Biochemist: The target is the ferredoxin subunit of anthranilate 1,2-dioxygenase from Planctomycetota: MAWTRVCESHMLPEGSSHEVLVGSDVLAIFRHQGVLYAIDGICMHQGGPLARGKLMDGTVTCPWHGWQYDLRTGCNAATCKPMLKTYPIQESDGIIEVDLAGAS

The starting antibody Fv is: VH: EVQLVQSGAEVKKPGESLRISCKGSGYTATFYIIEWVRQMPGKGLEWMGDIRPAWGGTTYSPSFQGHVTISADKSISTAYLQWSSLKASDTAMYYCARRELGGGEIRTYWGQGTLVTVSS VL: DIVMTQTPLSLPVTPGEPASISCKSSQSLFLDDDGDYGLTWYLQKPGQSPQLLIYWGSHRASGVPDRFSGSGSGTDFTLKISRVEAEDVGVYYCQNVLQFPHTFGQGTKLEIK

Computed backbone of the complex, before any changes:
Amino acid sequence: MAWTRVCESHMLPEGSSHEVLVGSDVLAIFRHQGVLYAIDGICMHQGGPLARGKLMDGTVTCPWHGWQYDLRTGCNAATCKPMLKTYPIQESDGIIEVDLAGAS
Amino acid sequence: EVQLVQSGAEVKKPGESLRISCKGSGYTATFYIIEWVRQMPGKGLEWMGDIRPAWGGTTYSPSFQGHVTISADKSISTAYLQWSSLKASDTAMYYCARRELGGGEIRTYWGQGTLVTVSS
Amino acid sequence: DIVMTQTPLSLPVTPGEPASISCKSSQSLFLDDDGDYGLTWYLQKPGQSPQLLIYWGSHRASGVPDRFSGSGSGTDFTLKISRVEAEDVGVYYCQNVLQFPHTFGQGTKLEIK
């Protein structure tokens, strides 16, 4: 597995989110309740930017039409259908990294 | 095997508080939803709200927002439905249901129901 | 809120004959290009808790006989029973699960005549 640098830790404070481009993939990364998450950044409904969505109680709500996704699993929170990939994400030495090869 | 066991029937008076429970066993899924459903005597099913116990996030039907509270205690695999002040119109059967994804399929398990009777 | 409208509300059938129940939503329940919809069907047999029949519009739940099928798209959904059996008696509900609140239809009571 190959960890790709996506941003510096200070740019992702608690409760914040960030859209990152890793190769040709658009991801959304989050710091929520002290934990880092990385998911596909584009809403499955009509392409809304999930990094601009509202974070609450382990879910992100797309700002366009309100579809909600679980940050741990990428499942649609209403239908329970898995819809978004999730990615391993880590933090060391002030750097946040994502492993695209570890997507699930 | 997943099973949901609800607390026993309740007879209450208007204005009293009540908390009923839904205890599960055999959970294996990492993402699941516990829903609460009301069925008034002789009537159909009404969705009240749900909770995602891993996070504690809740969503309520507008008809029940502010009237009931849904909560969970993961350490004992139990979800709760509670009223701070019951009304006679709360007389109904209350079901909990667990919805989860297992093996690429949706699985849903229902509790046996809790009858709540509210009368003066 | 998405309103779910079932027809008929009462459905007497002769054993061995087909049955069909309609569920119409006030808004599209389209979920994705896999052909899935945010629509669930339940059966509540007399004196029992509901049980899952169909999820995501057309997927049969584990243990549900293949005489049950769900179909439809957009706002119009149908539950079919190819040959009704005595054990199929009860009230059938459709439920929107696309968006909150997860509203139910009124129910269709299936009876053997």
């Amino acid at each position: 597995m190959a960890w790709t640098r996506v941003c510096e830790s200070h740019m992702l404070p608690e409760g914040s989110s960030h859209e990152v481009l890793v190769g040709s993939d658009v991801l959304a990364i989050f710091r929520h309740q002290g934990v880092l998450y990385a998911i596909d950044g584009i809403c499955m409904h009509q392409g809304g930017p999930l990094a601009r969505g509202k974070l609450m109680d382990g879910t992100v709500t797309c700002p366009w039409h309100g579809w909600q996704y679980d940050l741990r699993t990428g499942c649609n929170a209403a239908t329970c259908k898995p819809m978004l990939k999730t990615y391993p994400i880590q933090e060391s030495d002030g750097i946040i990294e994502v492993d695209l090869a570890g997507a699930s | 095997e997943v099973q949901l066991v609800q607390s026993g029937a309740e007879v209450k008076k208007p204005g009293e508080s009540l908390r009923i429970s839904c205890k599960g066993s055999g959970y294996t899924a990492t993402f699941y939803i516990i829903e609460w459903v009301r069925q008034m005597p002789g009537k159909g099913l009404e969705w009240m709200g749900d909770i995602r116990p891993a996070w504690g996030g809740t969503t309520y039907s507008p008809s029940f927002q502010g009237h009931v509270t849904i909560s969970a205690d993961k350490s004992i695999s139990t979800a709760y439905l509670q009223w701070s002040s019951l009304k006679a119109s709360d007389t109904a059967m209350y079901y909990c249901a667990r919805r989860e994804l297992g093996g690429g399929e949706i699985r849903t398990y229902w509790g046996q129901g809790t009858l709540v009777t509210v009368s003066s | 809120d998405i309103v779910m409208t079932q027809t008929p509300l009462s459905l007497p059938v002769t054993p061995g004959e087909p049955a069909s129940i309609s569920c119409k939503s006030s808004q599209s329940l389209f979920l994705d290009d896999d052909g899935d919809y945010g629509l669930t069907w339940y059966l509540q047999k007399p004196g029992q808790s509901p049980q899952l029949l169909i999820y995501w519009g057309s997927h049969r739940a584990s243990g549900v006989p293949d005489r049950f099928s769900g179909s439809g798209s957009g706002t119009d959904f149908t539950l079919k029973i190819s040959r009704v059996e005595a054990e199929d008696v009860g009230v059938y509900y459709c439920q929107n699960v696309l968006q909150f609140p997860h509203t139910f239809g009124q129910g269709t009571k299936l009876e053997i005549k």

Structural biologist: Every structure here, and every gain, loss or tie, is computed rather than measured.

Biochemist: Numbering sequentially along each chain, the first mutation is heavy L101H, in CDR-H3, where leucine rests against target P82. Would this mutant lose grip?

Structural biologist: No, its predicted grip stays about the same. Histidine keeps target P82 and adds C80, to no evident benefit. The starting design remains the incumbent, our best so far.

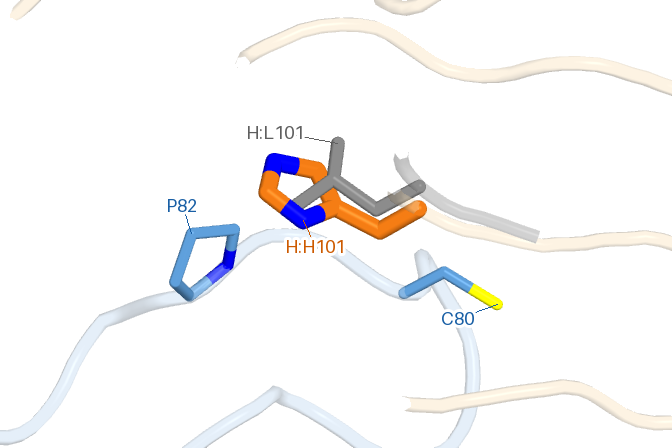
Heavy L101H beside target C80 and P82, with the old side chain gray, the new one orange and target residues blue. The close-ups each come from a single predicted structure, whose polar contacts are dashed; the description keeps to bonds found in a majority of the models.

Biochemist: Heavy T30, in CDR-H1, grazes target R72 and T73. Would binding be better or worse after T30D?

Structural biologist: Neither, it is predicted to be similar. Residue 30 gains a backbone hydrogen bond with target R72, and light L98 meets target W67, but the incumbent stays.

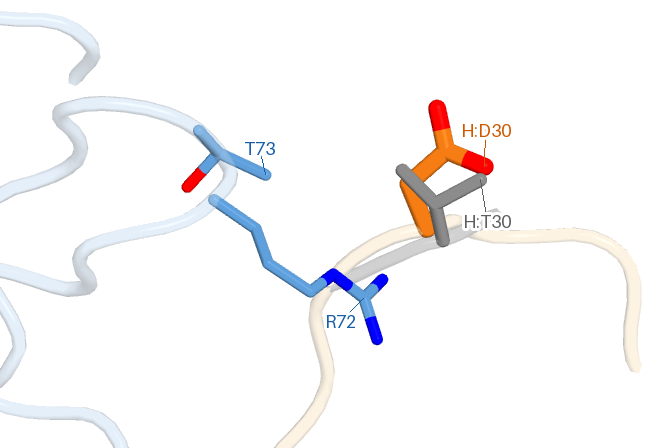
Heavy T30D with target R72 and T73.

Biochemist: Light L31, in CDR-L1, nestles among target W67, T79, K81 and M83. Is L31Y worth pursuing?

Structural biologist: No, predicted binding is far worse. The tyrosine cannot be placed reliably, so I can only infer that its ring is too bulky for this spot.

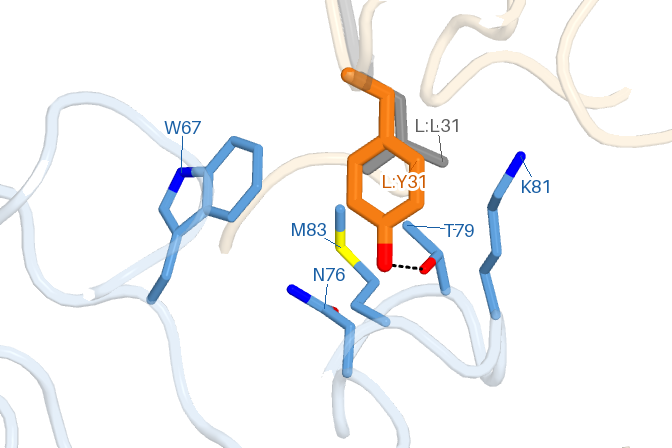
Light L31Y with target W67, T79, K81 and M83.

Biochemist: Heavy G57, in CDR-H2, skims target D57, while heavy I106, in CDR-H3, brushes target T79 and C80. Do G57L and I106E together improve complementarity?

Structural biologist: No, modelled binding worsens sharply, and neither new side chain has a dependable position. Losing glycine's flexibility or partly burying a charge could be responsible, but the pair doesn't separate them.

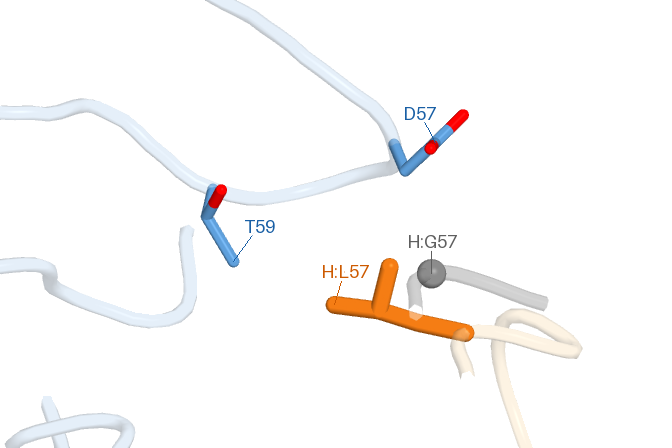
Heavy G57L with target D57 and T59.

Biochemist: Back at light L31, against target W67, T79, K81 and M83, what affinity change is expected for L31P?

Structural biologist: A predicted decrease. Proline makes no lasting contact, although light D36 gains packing against target K81. Its short ring probably cannot fill leucine's space, and may also constrain the loop.

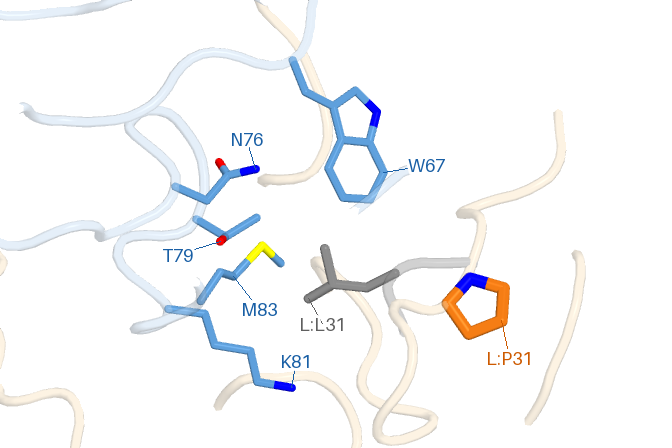
Light L31P with target W67, T79, K81 and M83.

Biochemist: Heavy A54, in CDR-H2, only just reaches target R72. Would the A54N mutant lose grip?

Structural biologist: No, its modelled grip is about the same. Asparagine stays at the fringe of target R72, and although light L98 picks up target W67, the incumbent stands.

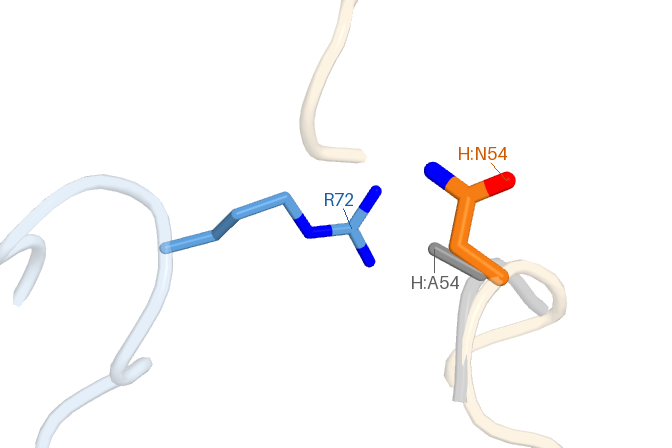
Heavy A54N with target R72.

Biochemist: Returning to heavy L101, which leans on target P82, would binding be better or worse after L101Y?

Structural biologist: Better, by prediction, so this mutant becomes the incumbent. Tyrosine meets the same proline, so the contacts alone don't explain the gain. Aromatic rings often stack well on proline, and tyrosine's larger ring may do so more effectively than histidine's.

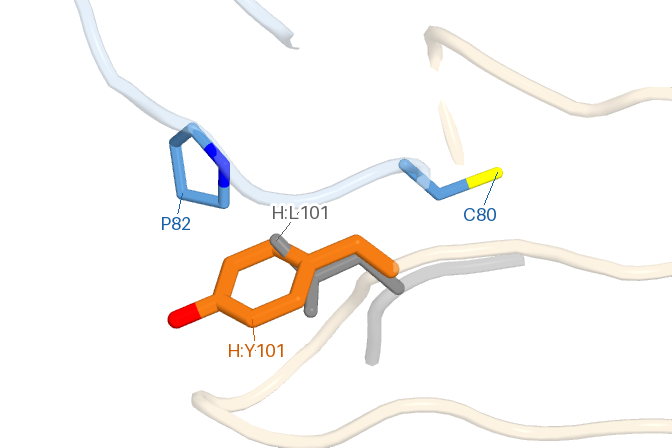
Heavy L101Y with target C80 and P82.

Biochemist: Heavy T30 now just brushes target T73, and light H59, in CDR-L2, has no consistent target contact. Is heavy T30D with light H59N worth pursuing?

Structural biologist: Yes, it is predicted to bind better, and both mutations join the incumbent. Heavy D30 makes the backbone hydrogen bond with target R72, while light N59 still has no stable partner on the target. It is tempting to credit the aspartate, but T30D alone is neutral in the starting design and H59N is never tried alone, so the cause is unresolved.

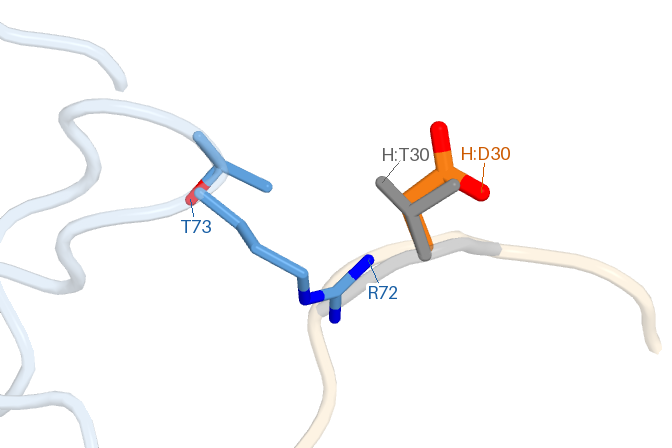
Heavy T30D with target R72 and T73.

Biochemist: Heavy I106 grazes target T79 and C80, and light L31 sits against target W67, T79, K81 and M83. Does heavy I106T with light L31H improve complementarity?

Structural biologist: No, computed binding is far worse. Histidine keeps leucine's neighbors and adds a hydrogen bond to target T79, while threonine loses touch. Elsewhere, heavy R99 and Y101 gain hydrogen bonds, but heavy D30 loses its bond with target R72, and heavy F31 trades target D70 and C75 for R72. That rearrangement may cost more than the new bonds return, and either mutation could drive it.

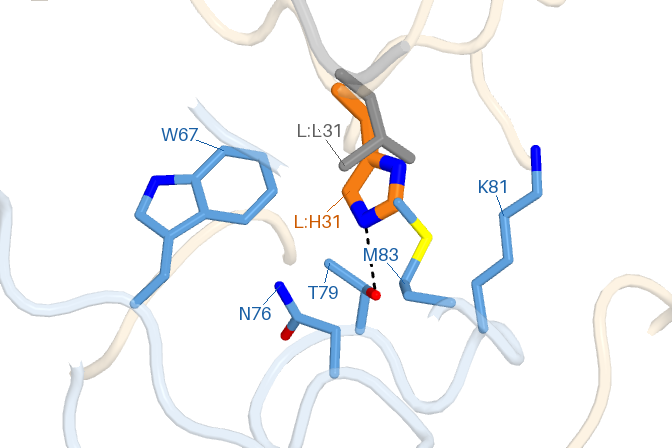
Light L31H with target W67, T79, K81 and M83.

Biochemist: Light L31D puts an acid where leucine meets target W67, T79, K81 and M83. What is the expected affinity change?

Structural biologist: A large predicted decrease, with no trustworthy placement for the aspartate. Despite the nearby lysine, this patch seems to need nonpolar packing, and stripping water from a carboxylate is costly.

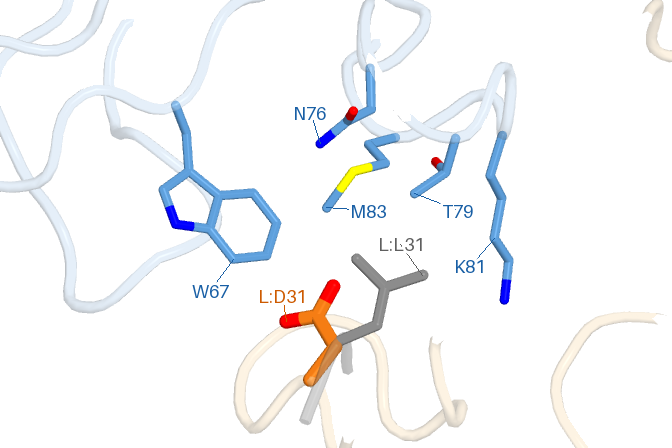
Light L31D with target W67, T79, K81 and M83.

Biochemist: Light V97, in CDR-L3, lightly touches target A78 and T79. Would V97I loosen the grip?

Structural biologist: No, the predicted grip hardly changes. The longer isoleucine settles against target T79, apparently adding too little to displace the incumbent.

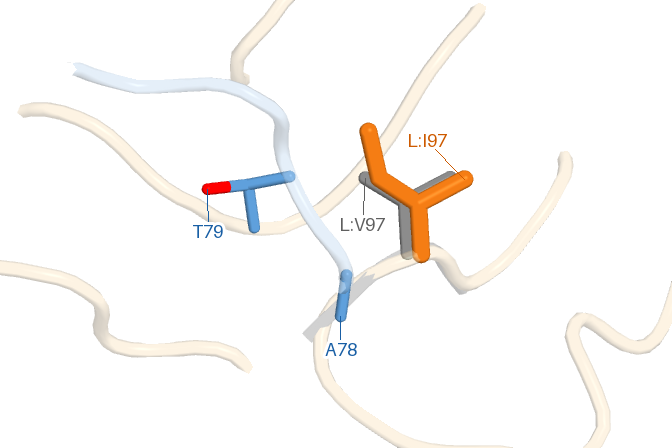
Light V97I with target A78 and T79.

Biochemist: Light F100, also in CDR-L3, lies against target A78. Would binding be better or worse after F100R?

Structural biologist: Better, the prediction says, and the incumbent takes on F100R. Arginine hydrogen-bonds to target Q68 and the backbone of A77, while heavy F31 lets go of target C75. A long hydrogen-bond donor probably suits these polar groups, which phenylalanine cannot satisfy.

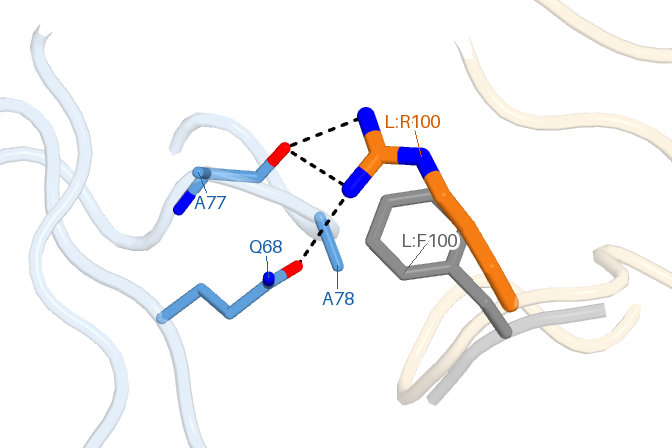
Light F100R with target Q68, A77 and A78.

Biochemist: In this incumbent, heavy A54 has no persistent target contact. Is A54P worth pursuing?

Structural biologist: Not for binding, which is predicted to be similar, so alanine stays. Proline merely skims target R72, as asparagine does, suggesting a peripheral position.

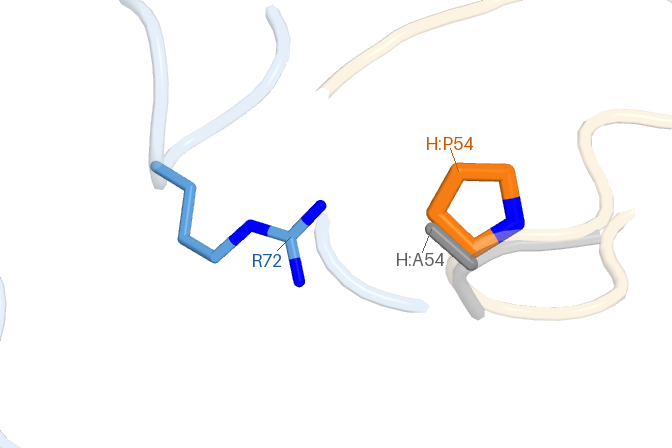
Heavy A54P with target R72.

Biochemist: Heavy G57 grazes target D57, and heavy Y101 rests on target P82. Do G57K and Y101I together improve complementarity?

Structural biologist: No, predicted binding worsens. Lysine lies along target D57 and T59, and isoleucine keeps target P82. Heavy F31 regains target C75, and heavy R52 adds a hydrogen bond to target T59 and a salt bridge to D70. Those added contacts don't explain the decline. Losing the aromatic ring or the glycine might, but neither change is isolated.

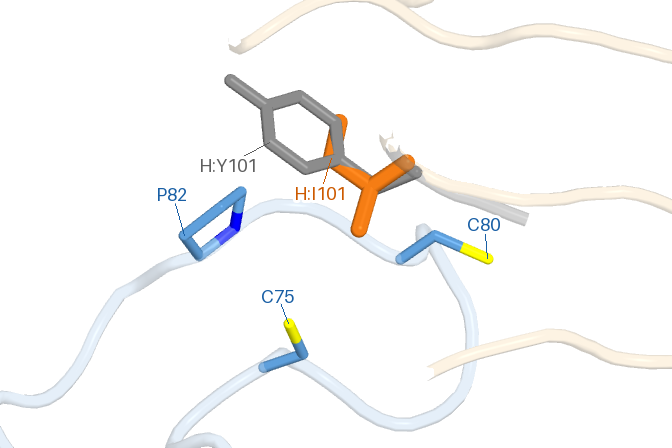
Heavy Y101I with target C75, C80 and P82.

Biochemist: Light F30, in CDR-L1, has a glancing contact with target W67. What affinity change is expected for F30Y?

Structural biologist: None to speak of is predicted, so the incumbent holds. Tyrosine touches that tryptophan just as lightly, and its hydroxyl apparently finds no partner.

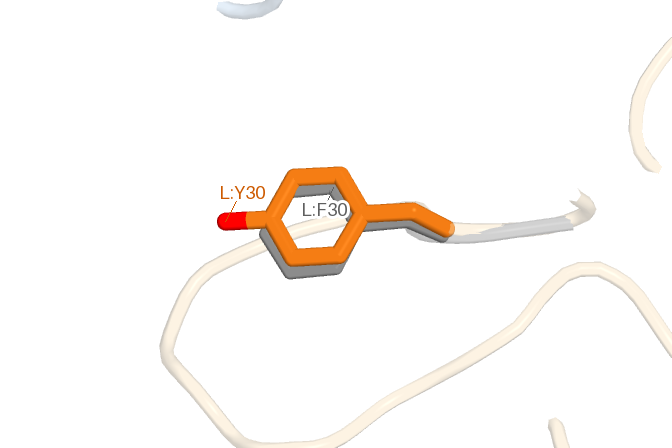
Light F30Y, with no target residue near enough to draw.

Biochemist: Which design comes out best overall?

Structural biologist: The one carrying heavy T30D and L101Y with light H59N and F100R. It is predicted to bind far better than the start, with a confidently modelled interface: VH: EVQLVQSGAEVKKPGESLRISCKGSGYTADFYIIEWVRQMPGKGLEWMGDIRPAWGGTTYSPSFQGHVTISADKSISTAYLQWSSLKASDTAMYYCARREYGGGEIRTYWGQGTLVTVSS VL: DIVMTQTPLSLPVTPGEPASISCKSSQSLFLDDDGDYGLTWYLQKPGQSPQLLIYWGSNRASGVPDRFSGSGSGTDFTLKISRVEAEDVGVYYCQNVLQRPHTFGQGTKLEIK

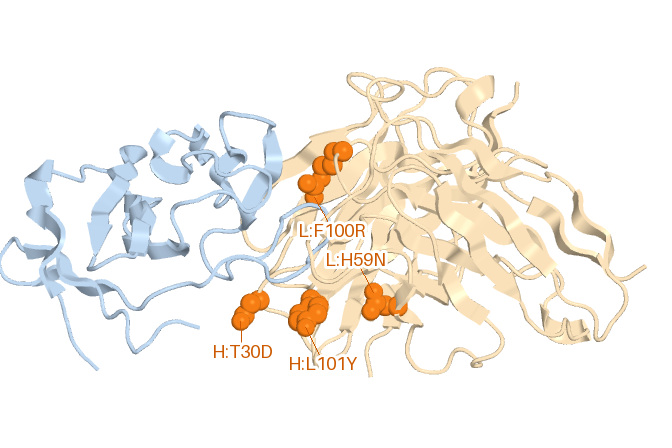
The final complex, with the target pale blue, the binder pale orange and the side chains that differ from the start as orange spheres.

Biochemist: So what does this target want from a binder?

Structural biologist: The predictions favor leucine at light 31 against target W67, T79, K81 and M83, tyrosine at heavy 101 on target P82, and arginine at light 100 reaching target Q68 and the A77 backbone. Heavy D30 forms a salt bridge with target R72 in the final model, though its gain appears only alongside light N59 and heavy Y101.

Several positions that are never varied carry the rest of the modelled interface. Acidic light D32, D34 and D36 pair with target K81. Heavy W55 lies against target H32, Q33, Y37, D57 and G58 and hydrogen-bonds to D70. Nonpolar heavy F31 and I33 cover target C80, while heavy R99 and light W56 bond to the target backbone at A78 and T79, respectively.

The predictions disfavor tyrosine, aspartate or proline at light 31. Histidine there and replacements of heavy G57 or I106 also deserve caution, though they are seen only in double mutants. The mutations at heavy 54, light 30 and light 97 make little difference, and extra contacts alone are no guarantee of better predicted binding.